This page follows a nanobody, a small single-domain antibody, against a GAF domain-containing protein from Pontiella; the target sequence used may be just one domain of that protein. Every pose and every verdict on binding below comes from computation, not from an experiment.

Target sequence: MLTYLNASSIATPNWIGWNMSKNKTMDTKCLLEALSSIASKLCSSNGEEALYEILSTLGIAVGVDRTYLFDFTITADGNLIASQRAEWVEVGQERQIANPELQNFDMEASGFSDWNERMLAGEVIASLTSHLPAAQQEVLREKQGILSIVFVPVFSKGKLWGAIGYDDCSTEREWKHEEIEALRIASSIVGVLCYES

Starting nanobody: QVQLVESGGGLVQAGGSLRLSCAASGRTSSIYAMGWFRQAPGKERDIVAAIITGIGFTYYADSVKGRFTISRDNAKNTVYLQMNSLKPEDTAVYYCNARSRDPETLENLASWGQGTQVTVSS

Predicted structure:
């Protein structure tokens, strides 16, 4: 005779219960609520301490598998040297925060030189990784399992400071213009409230 | 390493209300999210609501938006689920869970609690 508790507990892996991004679509109302919560938190506390909660809130609201923050060092020739400072991952996804290849990542040497001009210009990069050049696919798709990416510049005091990234590692998600613009707003909030004080 | 105890379930008529509680104990210092889940017979366990503890952002499944409210007692590592306008299809075992961050290595996954039965009669 099986007990009720034993049968129920054995059948449910932890990661299945936490899948808040089942549909992998951005709910505009949910994102507005996320932005409001982030702005309120940053007005009342140290932004660096809140970074993990900010990234998790954005990841959940956007419905992606990873969110992360890179900072940039800009060389004299305009190349970006990127280092990952923080990361949130959905349950069951591989973390990259300890990956040494994402520290002092040379954008030009790695085949990302076209991203330098775009980031400096304030452009959002949003793409299926299968549509990117082969060198970029090697880094993003083959090594990290990323199927769709948004990479949004973060400005501080009018200068490019870094970027917030959003990874879908589960589906080849297309990105709508209104979704991209909402993520641009999120980056502006982070840049002003975390890095202009 | 986090222990969760759900309470507050019971039998209620359609249109009624219940308030569930979930108390977390153990290594709770790095909890960054808590949530309510439910499992009806023959169904998978699905998320109902979640809260990001420090920032206060809340998430709701579409089927419960406007009827259920998740909240947290910051001092006690306790979350609540206020369930209003209950429907027979809300009948399930309700579970709490928490996600913890690990500073360098991994987010800890809390063990599932025993759950609390909610039965909504028509």
């Amino acid at each position: 005779m099986l007990t009720y508790l034993n049968a129920s507990s054995i059948a449910t892996p932890n990661w299945i219960g936490w899948n808040m991004s089942k549909n992998k679509t951005m709910d505009t109302k949910c994102l507005l609520e996320a932005l409001s919560s982030i702005a309120s938190k940053l007005c009342s506390s140290n932004g660096e301490e809140a970074l993990y909660e900010i990234l998790s809130t954005l990841g959940i609201a956007v419905g992606v598998d990873r969110t992360y923050l890179f900072d940039f060092t800009i060389t004299a020739d305009g190349n970006l040297i990127a280092s990952q400072r923080a990361e949130w991952v959905e349950v069951g996804q591989e973390r990259q925060i300890a990956n040494p290849e994402l520290q002092n990542f040379d954008m030009e040497a790695s085949g990302f030189s076209d991203w330098n001009e775009r980031m400096l210009a304030g452009e959002v990069i949003a793409s299926l990784t299968s549509h990117l050049p082969a060198a970029q696919q090697e880094v993003l798709r083959e090594k990290q399992g990323i199927l769709s990416i948004v990479f949004v510049p973060v400005f501080s005091k009018g200068k490019l400071w870094g970027a917030i990234g959003y990874d879908d590692c589960s589906t080849e998600r297309e990105w709508k213009h209104e979704e991209i613009e909402a993520l641009r707003i999120a980056s502006s909030i982070v840049g002003v409230l975390c890095y202009e004080s | 390493q986090v222990q969760l105890v759900e309470s507050g379930g019971g039998l209620v008529q359609a249109g009624g209300s219940l308030r569930l509680s979930c108390a977390a104990s153990g290594r709770t210092s790095s909890i960054y999210a808590m949530g309510w889940f439910r499992q009806a017979p023959g169904k998978e366990r699905d998320i109902v609501a979640a809260i990001i503890t420090g920032i206060g952002f809340t998430y709701y499944a579409d089927s419960v938006k406007g009827r259920f409210t998740i909240s947290r007692d910051n001092a006690k590592n306790t979350v609540y689920l206020q369930m209003n306008s209950l429907k027979p299809e809300d009948t399930a075992v309700y579970y709490c869970n928490a996600r913890s961050r690990d500073p360098e290595t991994l987010e800890n996954l809390a063990s599932w609690g025993q759950g609390t039965q909610v039965t909504v009669s028509s």

Residues are numbered sequentially along each chain shown, not by an antibody scheme.

How does the starting design sit? In the modelled complex, all three binding loops (CDR1, CDR2 and CDR3) and part of the framework meet the target. Phe57 in CDR2 packs among target residues Cys30, Glu33, Ala34, Thr57 and Ala61, on helices. Beside it, Ile55 packs on Ser37, Lys41, Glu53 and Ile54. Tyr32 in CDR1 lies against target Tyr52, Ser56 and Trp88. In CDR3, Arg99 packs on Trp18 and Val91 and pairs with the opposite charge of Glu90. This design is the first parent sequence; whenever a mutant is predicted to do better, it becomes the parent sequence for the next question.

What happens to binding in the mutant with threonine in place of Asn97 and arginine in place of Glu107? Both substitutions are in CDR3, and both old residues make only light contact: Asn97 with target Trp18, Glu107 with target Arg95.

Result: It likely goes down, and by a lot, so the parent sequence is kept. The model finds no placement it can trust, so there are no new contacts to read. One possible reason is charge: arginine at 107 would bring a second positive group towards Arg95, where glutamate brought a negative one. The threonine substitution comes along with it, so the blame can't be assigned.

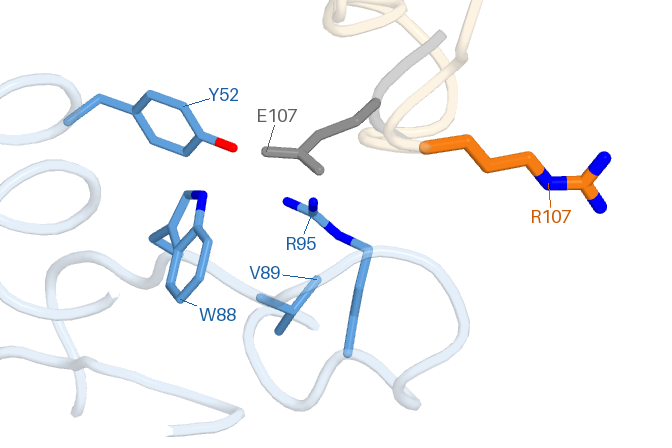
Arginine in place of binder Glu107, laid onto the parent pose, with the old side chain gray, the new one orange and target Tyr52, Trp88, Val89 and Arg95 blue. In every panel, a dashed line is a polar contact in that particular model; the text goes by what most predictions agree on, which may be fewer bonds.

Is complex formation with the target favoured or disfavoured by glutamate in place of Ala33 and glutamine in place of Ala50? Ala33 is in CDR1 and Ala50 is at the start of CDR2; both small side chains pack on target Trp18.

Result: Favoured, strongly, according to the prediction, and both substitutions are carried forward. The pose shifts. Glu33 now hydrogen-bonds to Trp88, though it also sits near the like charge of Glu90. Gln50 hydrogen-bonds to Lys24 and packs on Ile60. Arg99 gives up its contacts with Trp18 and Glu90. The likely gain is that longer, polar side chains reach partners alanine cannot, but the two changes are not separated.

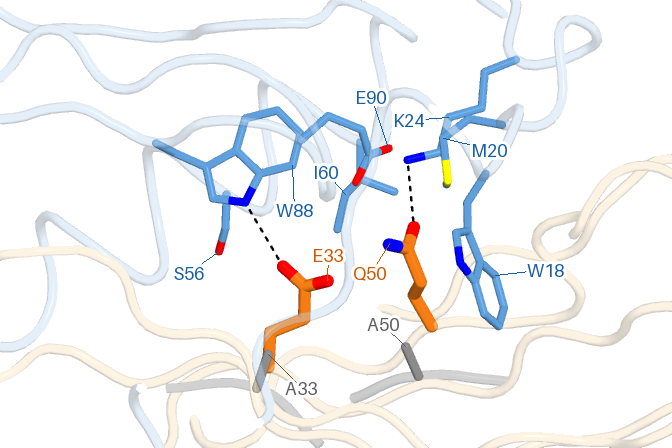
Glutamate in place of binder Ala33 and glutamine in place of Ala50, with target Trp18, Met20, Lys24, Ser56, Ile60, Trp88 and Glu90.

Should I expect phenylalanine in place of Tyr32 together with aspartate in place of Phe57 to boost binding? In the parent sequence Tyr32 packs on target Tyr52, Ser56 and Trp88. Phe57 packs on Cys30, Glu33, Ala34, Thr57, Ile60 and Ala61.

Result: No, expect a large decline; the parent sequence stands. The modelled complex no longer settles into a dependable pose. Aspartate probably suits position 57 badly, since it puts a charge where a greasy ring was, and near the target's own negative Glu33. What the loss of tyrosine's hydroxyl adds is unclear.

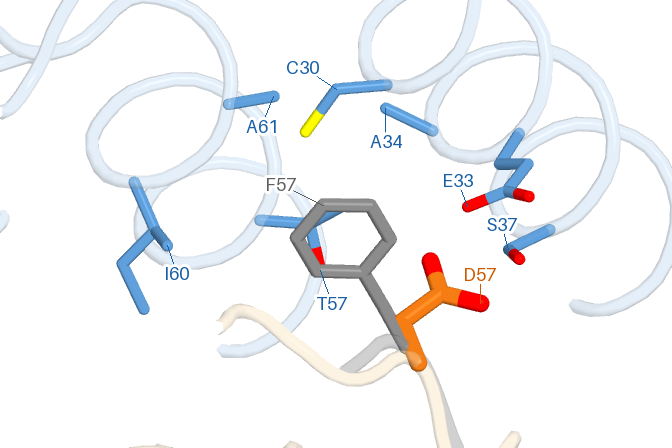
Aspartate in place of binder Phe57, laid onto the parent pose, with target Cys30, Glu33, Ala34, Ser37, Thr57, Ile60 and Ala61.

What happens to binding in the mutant with arginine in place of Tyr32, tryptophan in place of Phe57 and arginine in place of Leu106? Tyr32 and Phe57 have the contacts just described, while Leu106, in CDR3, makes a hydrogen bond from its backbone to target Tyr52.

Result: It likely goes down sharply, and none of the three substitutions is kept. Again no reliable pose emerges. Tryptophan is nonpolar and aromatic like phenylalanine, but bulkier, so it may be too large for the space around position 57. With two arginines arriving at once, that remains a guess.

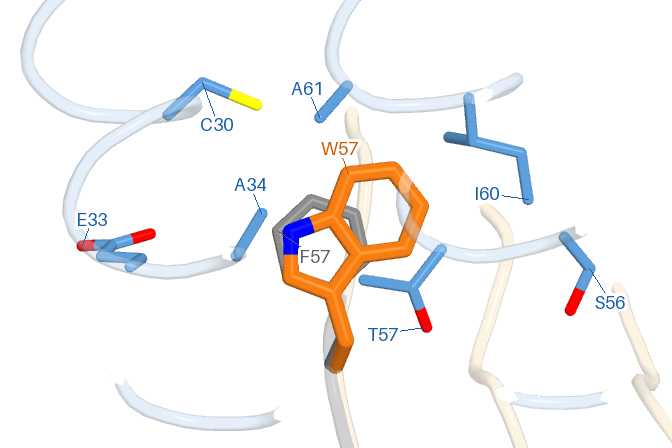
Tryptophan in place of binder Phe57, laid onto the parent pose, with target Cys30, Glu33, Ala34, Ser56, Thr57, Ile60 and Ala61.

Is complex formation with the target favoured or disfavoured by alanine in place of Gln50 and arginine in place of Leu106? Gln50 hydrogen-bonds to target Lys24 and packs on Ile60; Leu106 offers its backbone hydrogen bond to Tyr52.

Result: Disfavoured, the model suggests, so the parent sequence is retained. Arg106 keeps the backbone bond and adds a salt bridge with Glu48 and a hydrogen bond to the backbone of Arg85. Ala50, however, only grazes Ile60, and Phe37 in the framework loses Val91. Alanine is probably too short to replace what glutamine does, and the new arginine contacts don't appear to make up for it.

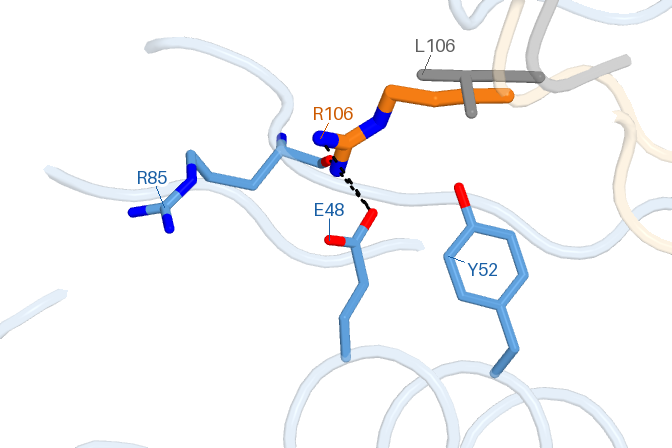
Arginine in place of binder Leu106, with target Glu48, Tyr52 and Arg85.

Should I expect alanine in place of Gln50 and isoleucine in place of Phe57 to boost binding? Both residues are in CDR2: Gln50 touches target Lys24 and Ile60, and Phe57 fills its place among Cys30, Glu33, Ala34, Thr57, Ile60 and Ala61.

Result: No, expect a steep decline, with the parent sequence unchanged. The prediction gives no pose worth reading. Isoleucine is nonpolar but has no aromatic ring, so it may cover that patch less well than phenylalanine. The alanine may contribute too.

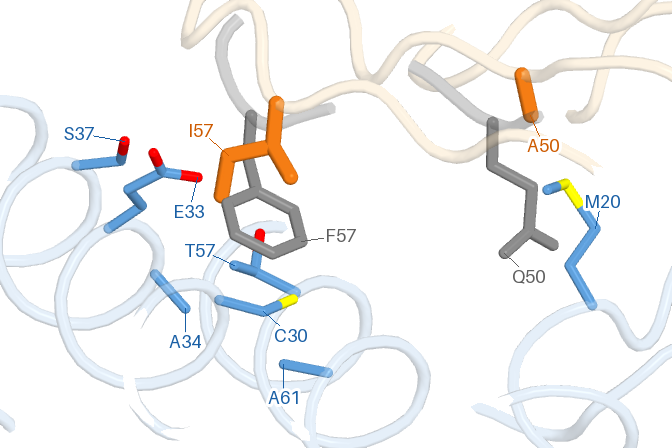
Isoleucine in place of binder Phe57 and alanine in place of Gln50, with target Met20, Cys30, Glu33, Ala34, Ser37, Thr57 and Ala61.

What happens to binding in the mutant with tryptophan in place of Tyr59, isoleucine in place of Arg101 and threonine in place of Leu106? Tyr59, at the end of CDR2, packs on target Lys24 and Ile60. In CDR3, Arg101 packs on Tyr52, and Leu106 reaches the same residue through its backbone.

Result: It likely goes up, and all three substitutions join the parent sequence. Trp59 still packs on Ile60 and Ile101 still packs on Tyr52, while Thr106 has only slight contact with Tyr52. These contacts don't explain the gain, and nothing shows which substitution brings it.

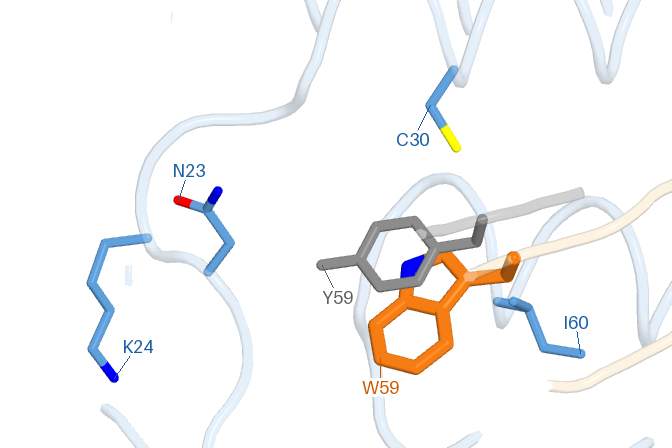
Tryptophan in place of binder Tyr59, with target Asn23, Lys24, Cys30 and Ile60.

Is complex formation with the target favoured or disfavoured by alanine in place of Gln50 and leucine in place of Ala110? In the current parent sequence Gln50 packs on target Ile60, while Ala110, late in CDR3, has no lasting contact.

Result: Disfavoured, by prediction, and the parent sequence carries on. Leu110 packs on Val91, and Arg99 regains its salt bridge with Glu90. Against that, Ala50 has little hold on Ile60, and Phe57 loses Ile60 as well. The shorter side chain at 50 probably leaves this nonpolar residue less covered, though leucine at 110 could also be at fault.

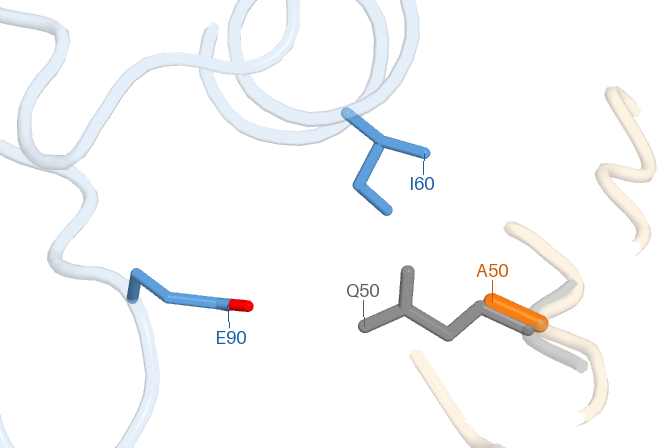
Alanine in place of binder Gln50, with target Ile60 and Glu90.

Should I expect methionine in place of Tyr32 and proline in place of Ala110 to boost binding? Tyr32 packs on target Tyr52, Ser56 and Trp88; Ala110 still has no steady partner.

Result: No, a decline is expected, and neither substitution is adopted. Met32 packs on Tyr52 and Glu53 but no longer on Ser56 or Trp88. Pro110 makes only passing contact with Arg95, and Asn108 loses its hydrogen bond to the backbone of Glu87. Methionine has neither the aromatic ring nor the hydroxyl of tyrosine, which may be part of the cost.

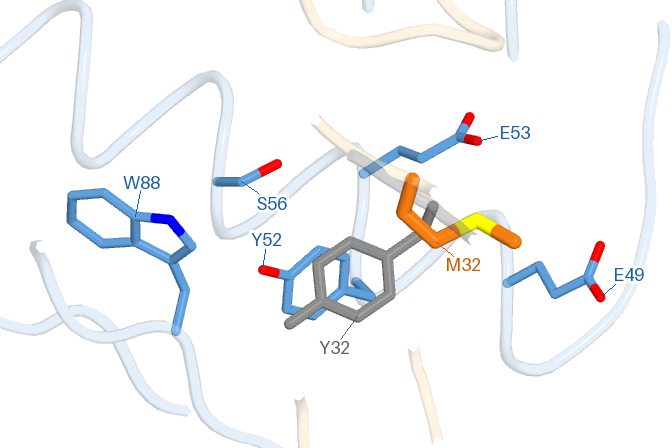
Methionine in place of binder Tyr32, with target Glu49, Tyr52, Glu53, Ser56 and Trp88.

What happens to binding in the mutant with alanine in place of Glu33, isoleucine in place of Phe57 and leucine in place of Arg99? Glu33 hydrogen-bonds to target Trp88 and lies near Glu90. Phe57 packs in its helical patch. Arg99 hydrogen-bonds to the backbone of Val89 and packs on Val91.

Result: It likely goes down a great deal, and the parent sequence remains. No trustworthy arrangement is predicted. Alanine and leucine cannot form the side-chain hydrogen bonds of the residues they replace, which may well hurt, but isoleucine at 57 changes at the same time.

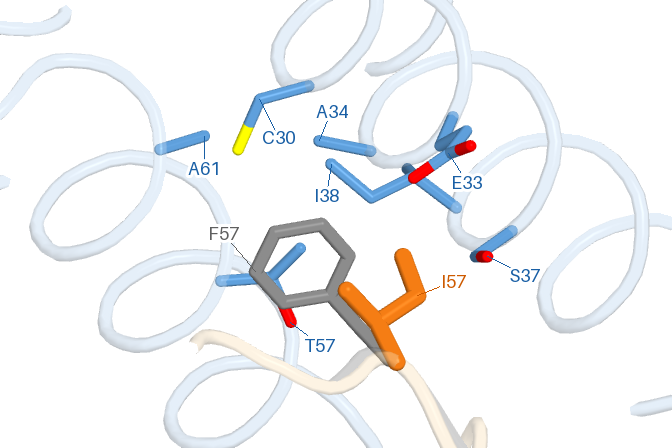
Isoleucine in place of binder Phe57, laid onto the parent pose, with target Cys30, Glu33, Ala34, Ser37, Ile38, Thr57 and Ala61.

Is complex formation with the target favoured or disfavoured by methionine in place of Phe57 and leucine in place of Ala110? Phe57 packs on target Cys30, Glu33, Ala34, Thr57, Ile60 and Ala61, and Ala110 on nothing steady.

Result: Disfavoured, and heavily so in the prediction; the parent sequence holds its place. Here a pose can be read. Met57 keeps Ala34, Thr57 and Ile60 but loses Cys30, Glu33 and Ala61, while Leu110 only skims Asn6 and Val91. Methionine is nonpolar but lacks a flat ring, so it probably fills the patch less completely.

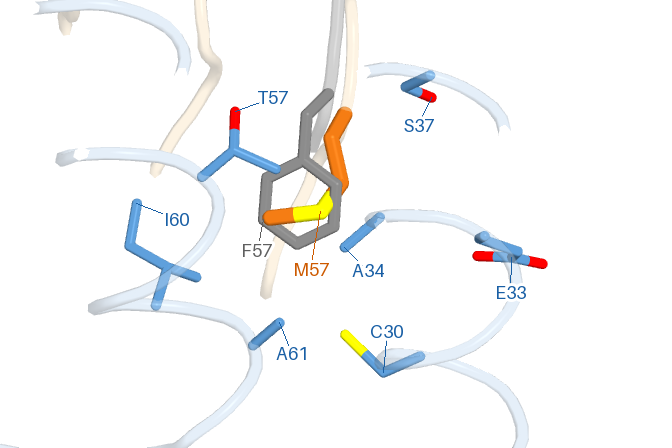
Methionine in place of binder Phe57, with target Cys30, Glu33, Ala34, Ser37, Thr57, Ile60 and Ala61.

Should I expect leucine in place of Phe57 and lysine in place of Arg99 to boost binding? Phe57 has the six helical neighbours listed above; Arg99 hydrogen-bonds to the backbone of target Val89 and packs on Val91.

Result: No, expect a marked decline, with no change to the parent sequence. The model offers no confident placement. Lysine keeps arginine's positive charge, so charge alone may not be enough at 99. Leucine is smaller than phenylalanine and not aromatic, which may matter just as much.

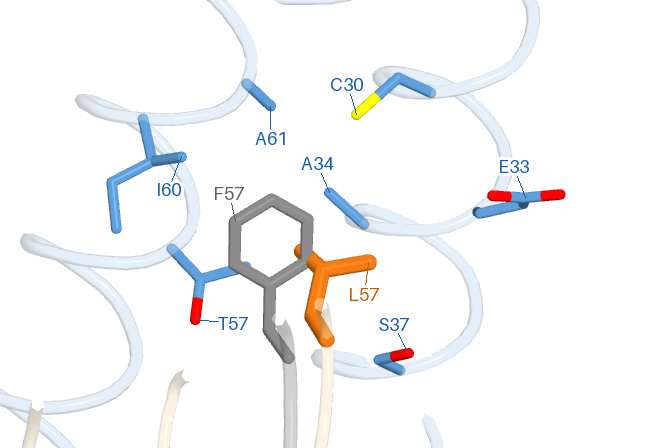
Leucine in place of binder Phe57, with target Cys30, Glu33, Ala34, Ser37, Thr57, Ile60 and Ala61.

What happens to binding in the mutant with proline in place of Ile101 and glycine in place of Glu107? Both are in CDR3. Ile101 packs on target Tyr52, and Glu107 has no stable contact.

Result: It likely goes up, so proline and glycine enter the parent sequence. Pro101 still packs on Tyr52, and the backbones of Gly107 and Thr106 each hydrogen-bond to that residue. Elsewhere, Tyr32 adds Glu53 and Trp59 adds Lys22. Glycine has no bulky side chain, which may let this stretch of loop come closer, though proline's share is unknown.

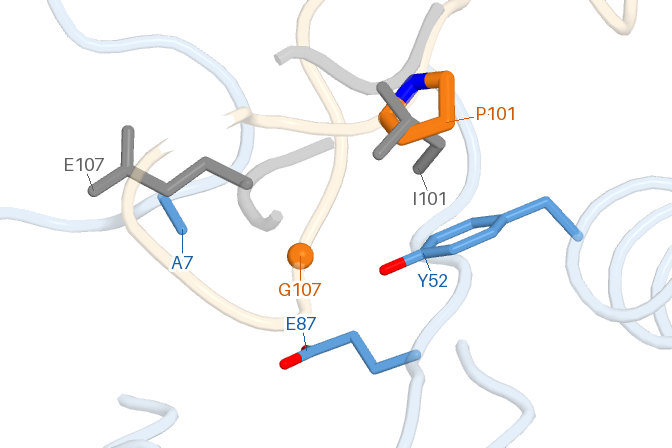
Glycine in place of binder Glu107 and proline in place of Ile101, with the old binder laid onto the new pose and target Ala7, Tyr52 and Glu87.

Is complex formation with the target favoured or disfavoured by serine in place of Asn97 and phenylalanine in place of Asn108? Asn97 touches target Val91 only lightly, and Asn108 hydrogen-bonds to the backbone of Glu87.

Result: Neither; formation is predicted to be about the same, and the parent sequence is left as it is. Ser97 has no steady contact. Phe108 packs on Val89 and Glu94 in place of the hydrogen bond. Tyr32 loses Trp88, while the binder's Tyr95 gains Trp15. Perhaps the nonpolar contact roughly offsets the polar one.

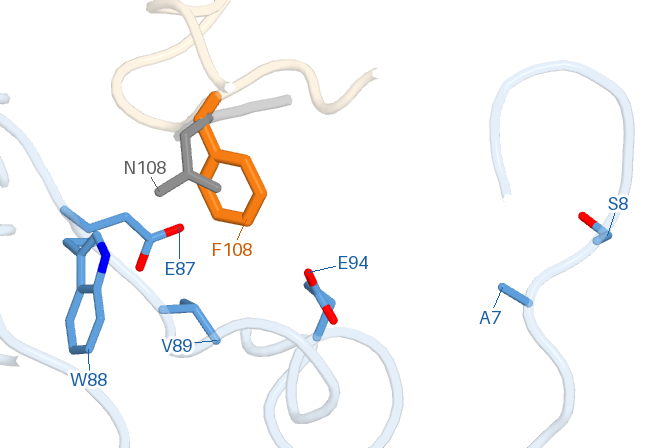
Phenylalanine in place of binder Asn108, with target Ala7, Ser8, Glu87, Trp88, Val89 and Glu94.

Should I expect aspartate in place of Glu33 and leucine in place of Phe57 to boost binding? Glu33 hydrogen-bonds to target Trp88 close to Glu90, and Phe57 packs on Cys30, Glu33, Ala34, Thr57, Ile60 and Ala61.

Result: No, a decline is likely, and the parent sequence is not altered. Asp33 hydrogen-bonds to Ser56 instead of Trp88. Leu57 holds only Cys30 and Thr57. The smaller, non-aromatic side chain at 57 probably leaves more of the patch bare, but the shorter acid at 33 may share the cost.

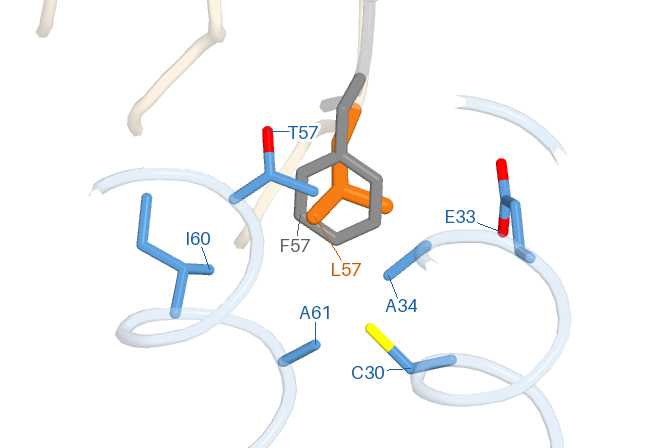
Leucine in place of binder Phe57, with target Cys30, Glu33, Ala34, Thr57, Ile60 and Ala61.

What happens to binding in the mutant with asparagine in place of Tyr32 and aspartate in place of Thr105? Tyr32 packs on target Tyr52, Glu53, Ser56 and Trp88; Thr105, in CDR3, brushes Tyr52 and Glu101.

Result: It likely goes down, and the parent sequence stays in use. The pose shifts. Asn32 packs on Tyr52 and hydrogen-bonds to Glu53, but Ser56 and Trp88 are lost, and so are the contacts between Ile55 and Glu53. Asp105 has no steady partner. Asparagine is smaller than tyrosine and has no ring, so it probably covers less of the surface.

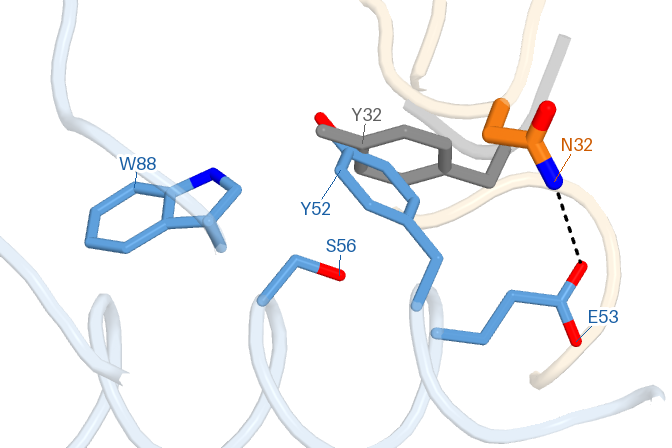
Asparagine in place of binder Tyr32, with target Tyr52, Glu53, Ser56 and Trp88.

Is complex formation with the target favoured or disfavoured by leucine in place of Trp59 and isoleucine in place of Gly107? Trp59 packs on target Lys22 and Ile60, and the backbone of Gly107 hydrogen-bonds to Tyr52.

Result: Disfavoured, the prediction says, so both substitutions are dropped. Leu59 keeps Ile60 but loses Lys22. Ile107 packs on Glu87, and its backbone bond to Tyr52 is gone. Leucine offers less surface than tryptophan, and a greasy side chain beside a charged glutamate is a doubtful trade; either could account for the drop.

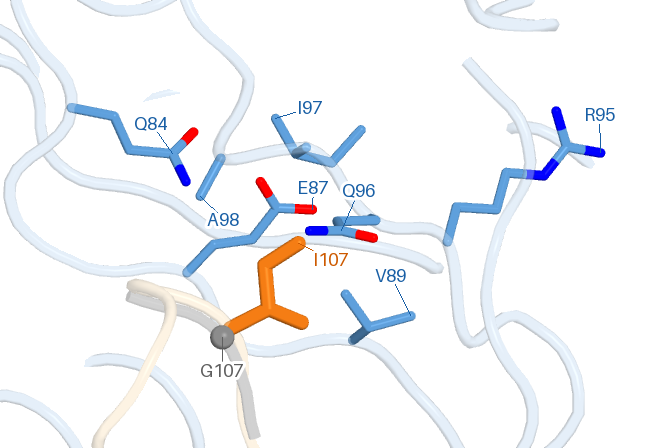
Isoleucine in place of binder Gly107, with target Gln84, Glu87, Val89, Arg95, Gln96, Ile97 and Ala98.

Which sequence comes out best? It is the parent sequence that includes proline at 101 and glycine at 107. It differs from the start by Glu33, Gln50, Trp59, Pro101, Thr106 and Gly107, and is predicted to bind far better, in a confidently modelled pose.

Best design: QVQLVESGGGLVQAGGSLRLSCAASGRTSSIYEMGWFRQAPGKERDIVAQIITGIGFTWYADSVKGRFTISRDNAKNTVYLQMNSLKPEDTAVYYCNARSPDPETTGNLASWGQGTQVTVSS

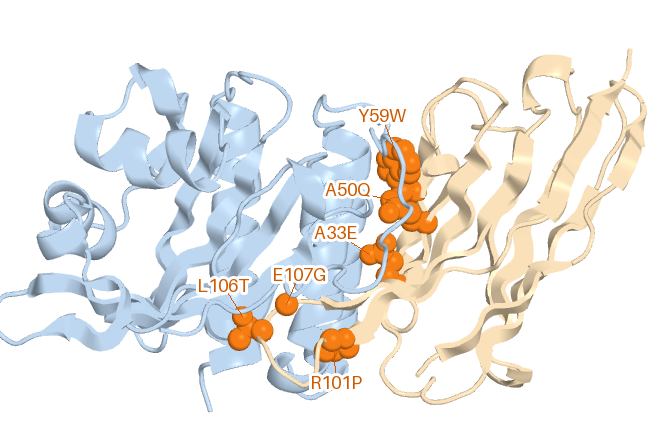
The whole final complex, with the target pale blue, the binder pale orange and the side chains that differ from the start shown as orange spheres.

What does this target want from a binder? The predictions favour a large, flat, greasy side chain in CDR2 for the helical patch around Cys30, Ala34, Thr57 and Ala61. Phe57 fills it, and every mutant with aspartate, tryptophan, isoleucine, methionine or leucine there is predicted to do worse, though always with another substitution alongside. Tyrosine at 32 looks worth keeping against Tyr52 and Trp88: phenylalanine, arginine, methionine and asparagine all appear only in weaker mutants.

Polar side chains seem to suit positions 33 and 50. Glutamate and glutamine arrive together in a large predicted gain, and mutants that shorten either one fare worse, again in company. Arginine at 99 is best left alone, as leucine and lysine both feature in failed combinations. At 59, tryptophan belongs to a predicted gain and leucine to a loss.

Near Tyr52, CDR3 seems to do well with compact residues: proline at 101, threonine at 106 and glycine at 107. Arginine or isoleucine at 107 is better avoided, and so, more tentatively, is bulk at 110. Positions 97 and 108 look more forgiving, since serine and phenylalanine there leave the prediction about level. Because no substitution is tested alone, each of these lessons is a lead to follow, not a proven rule.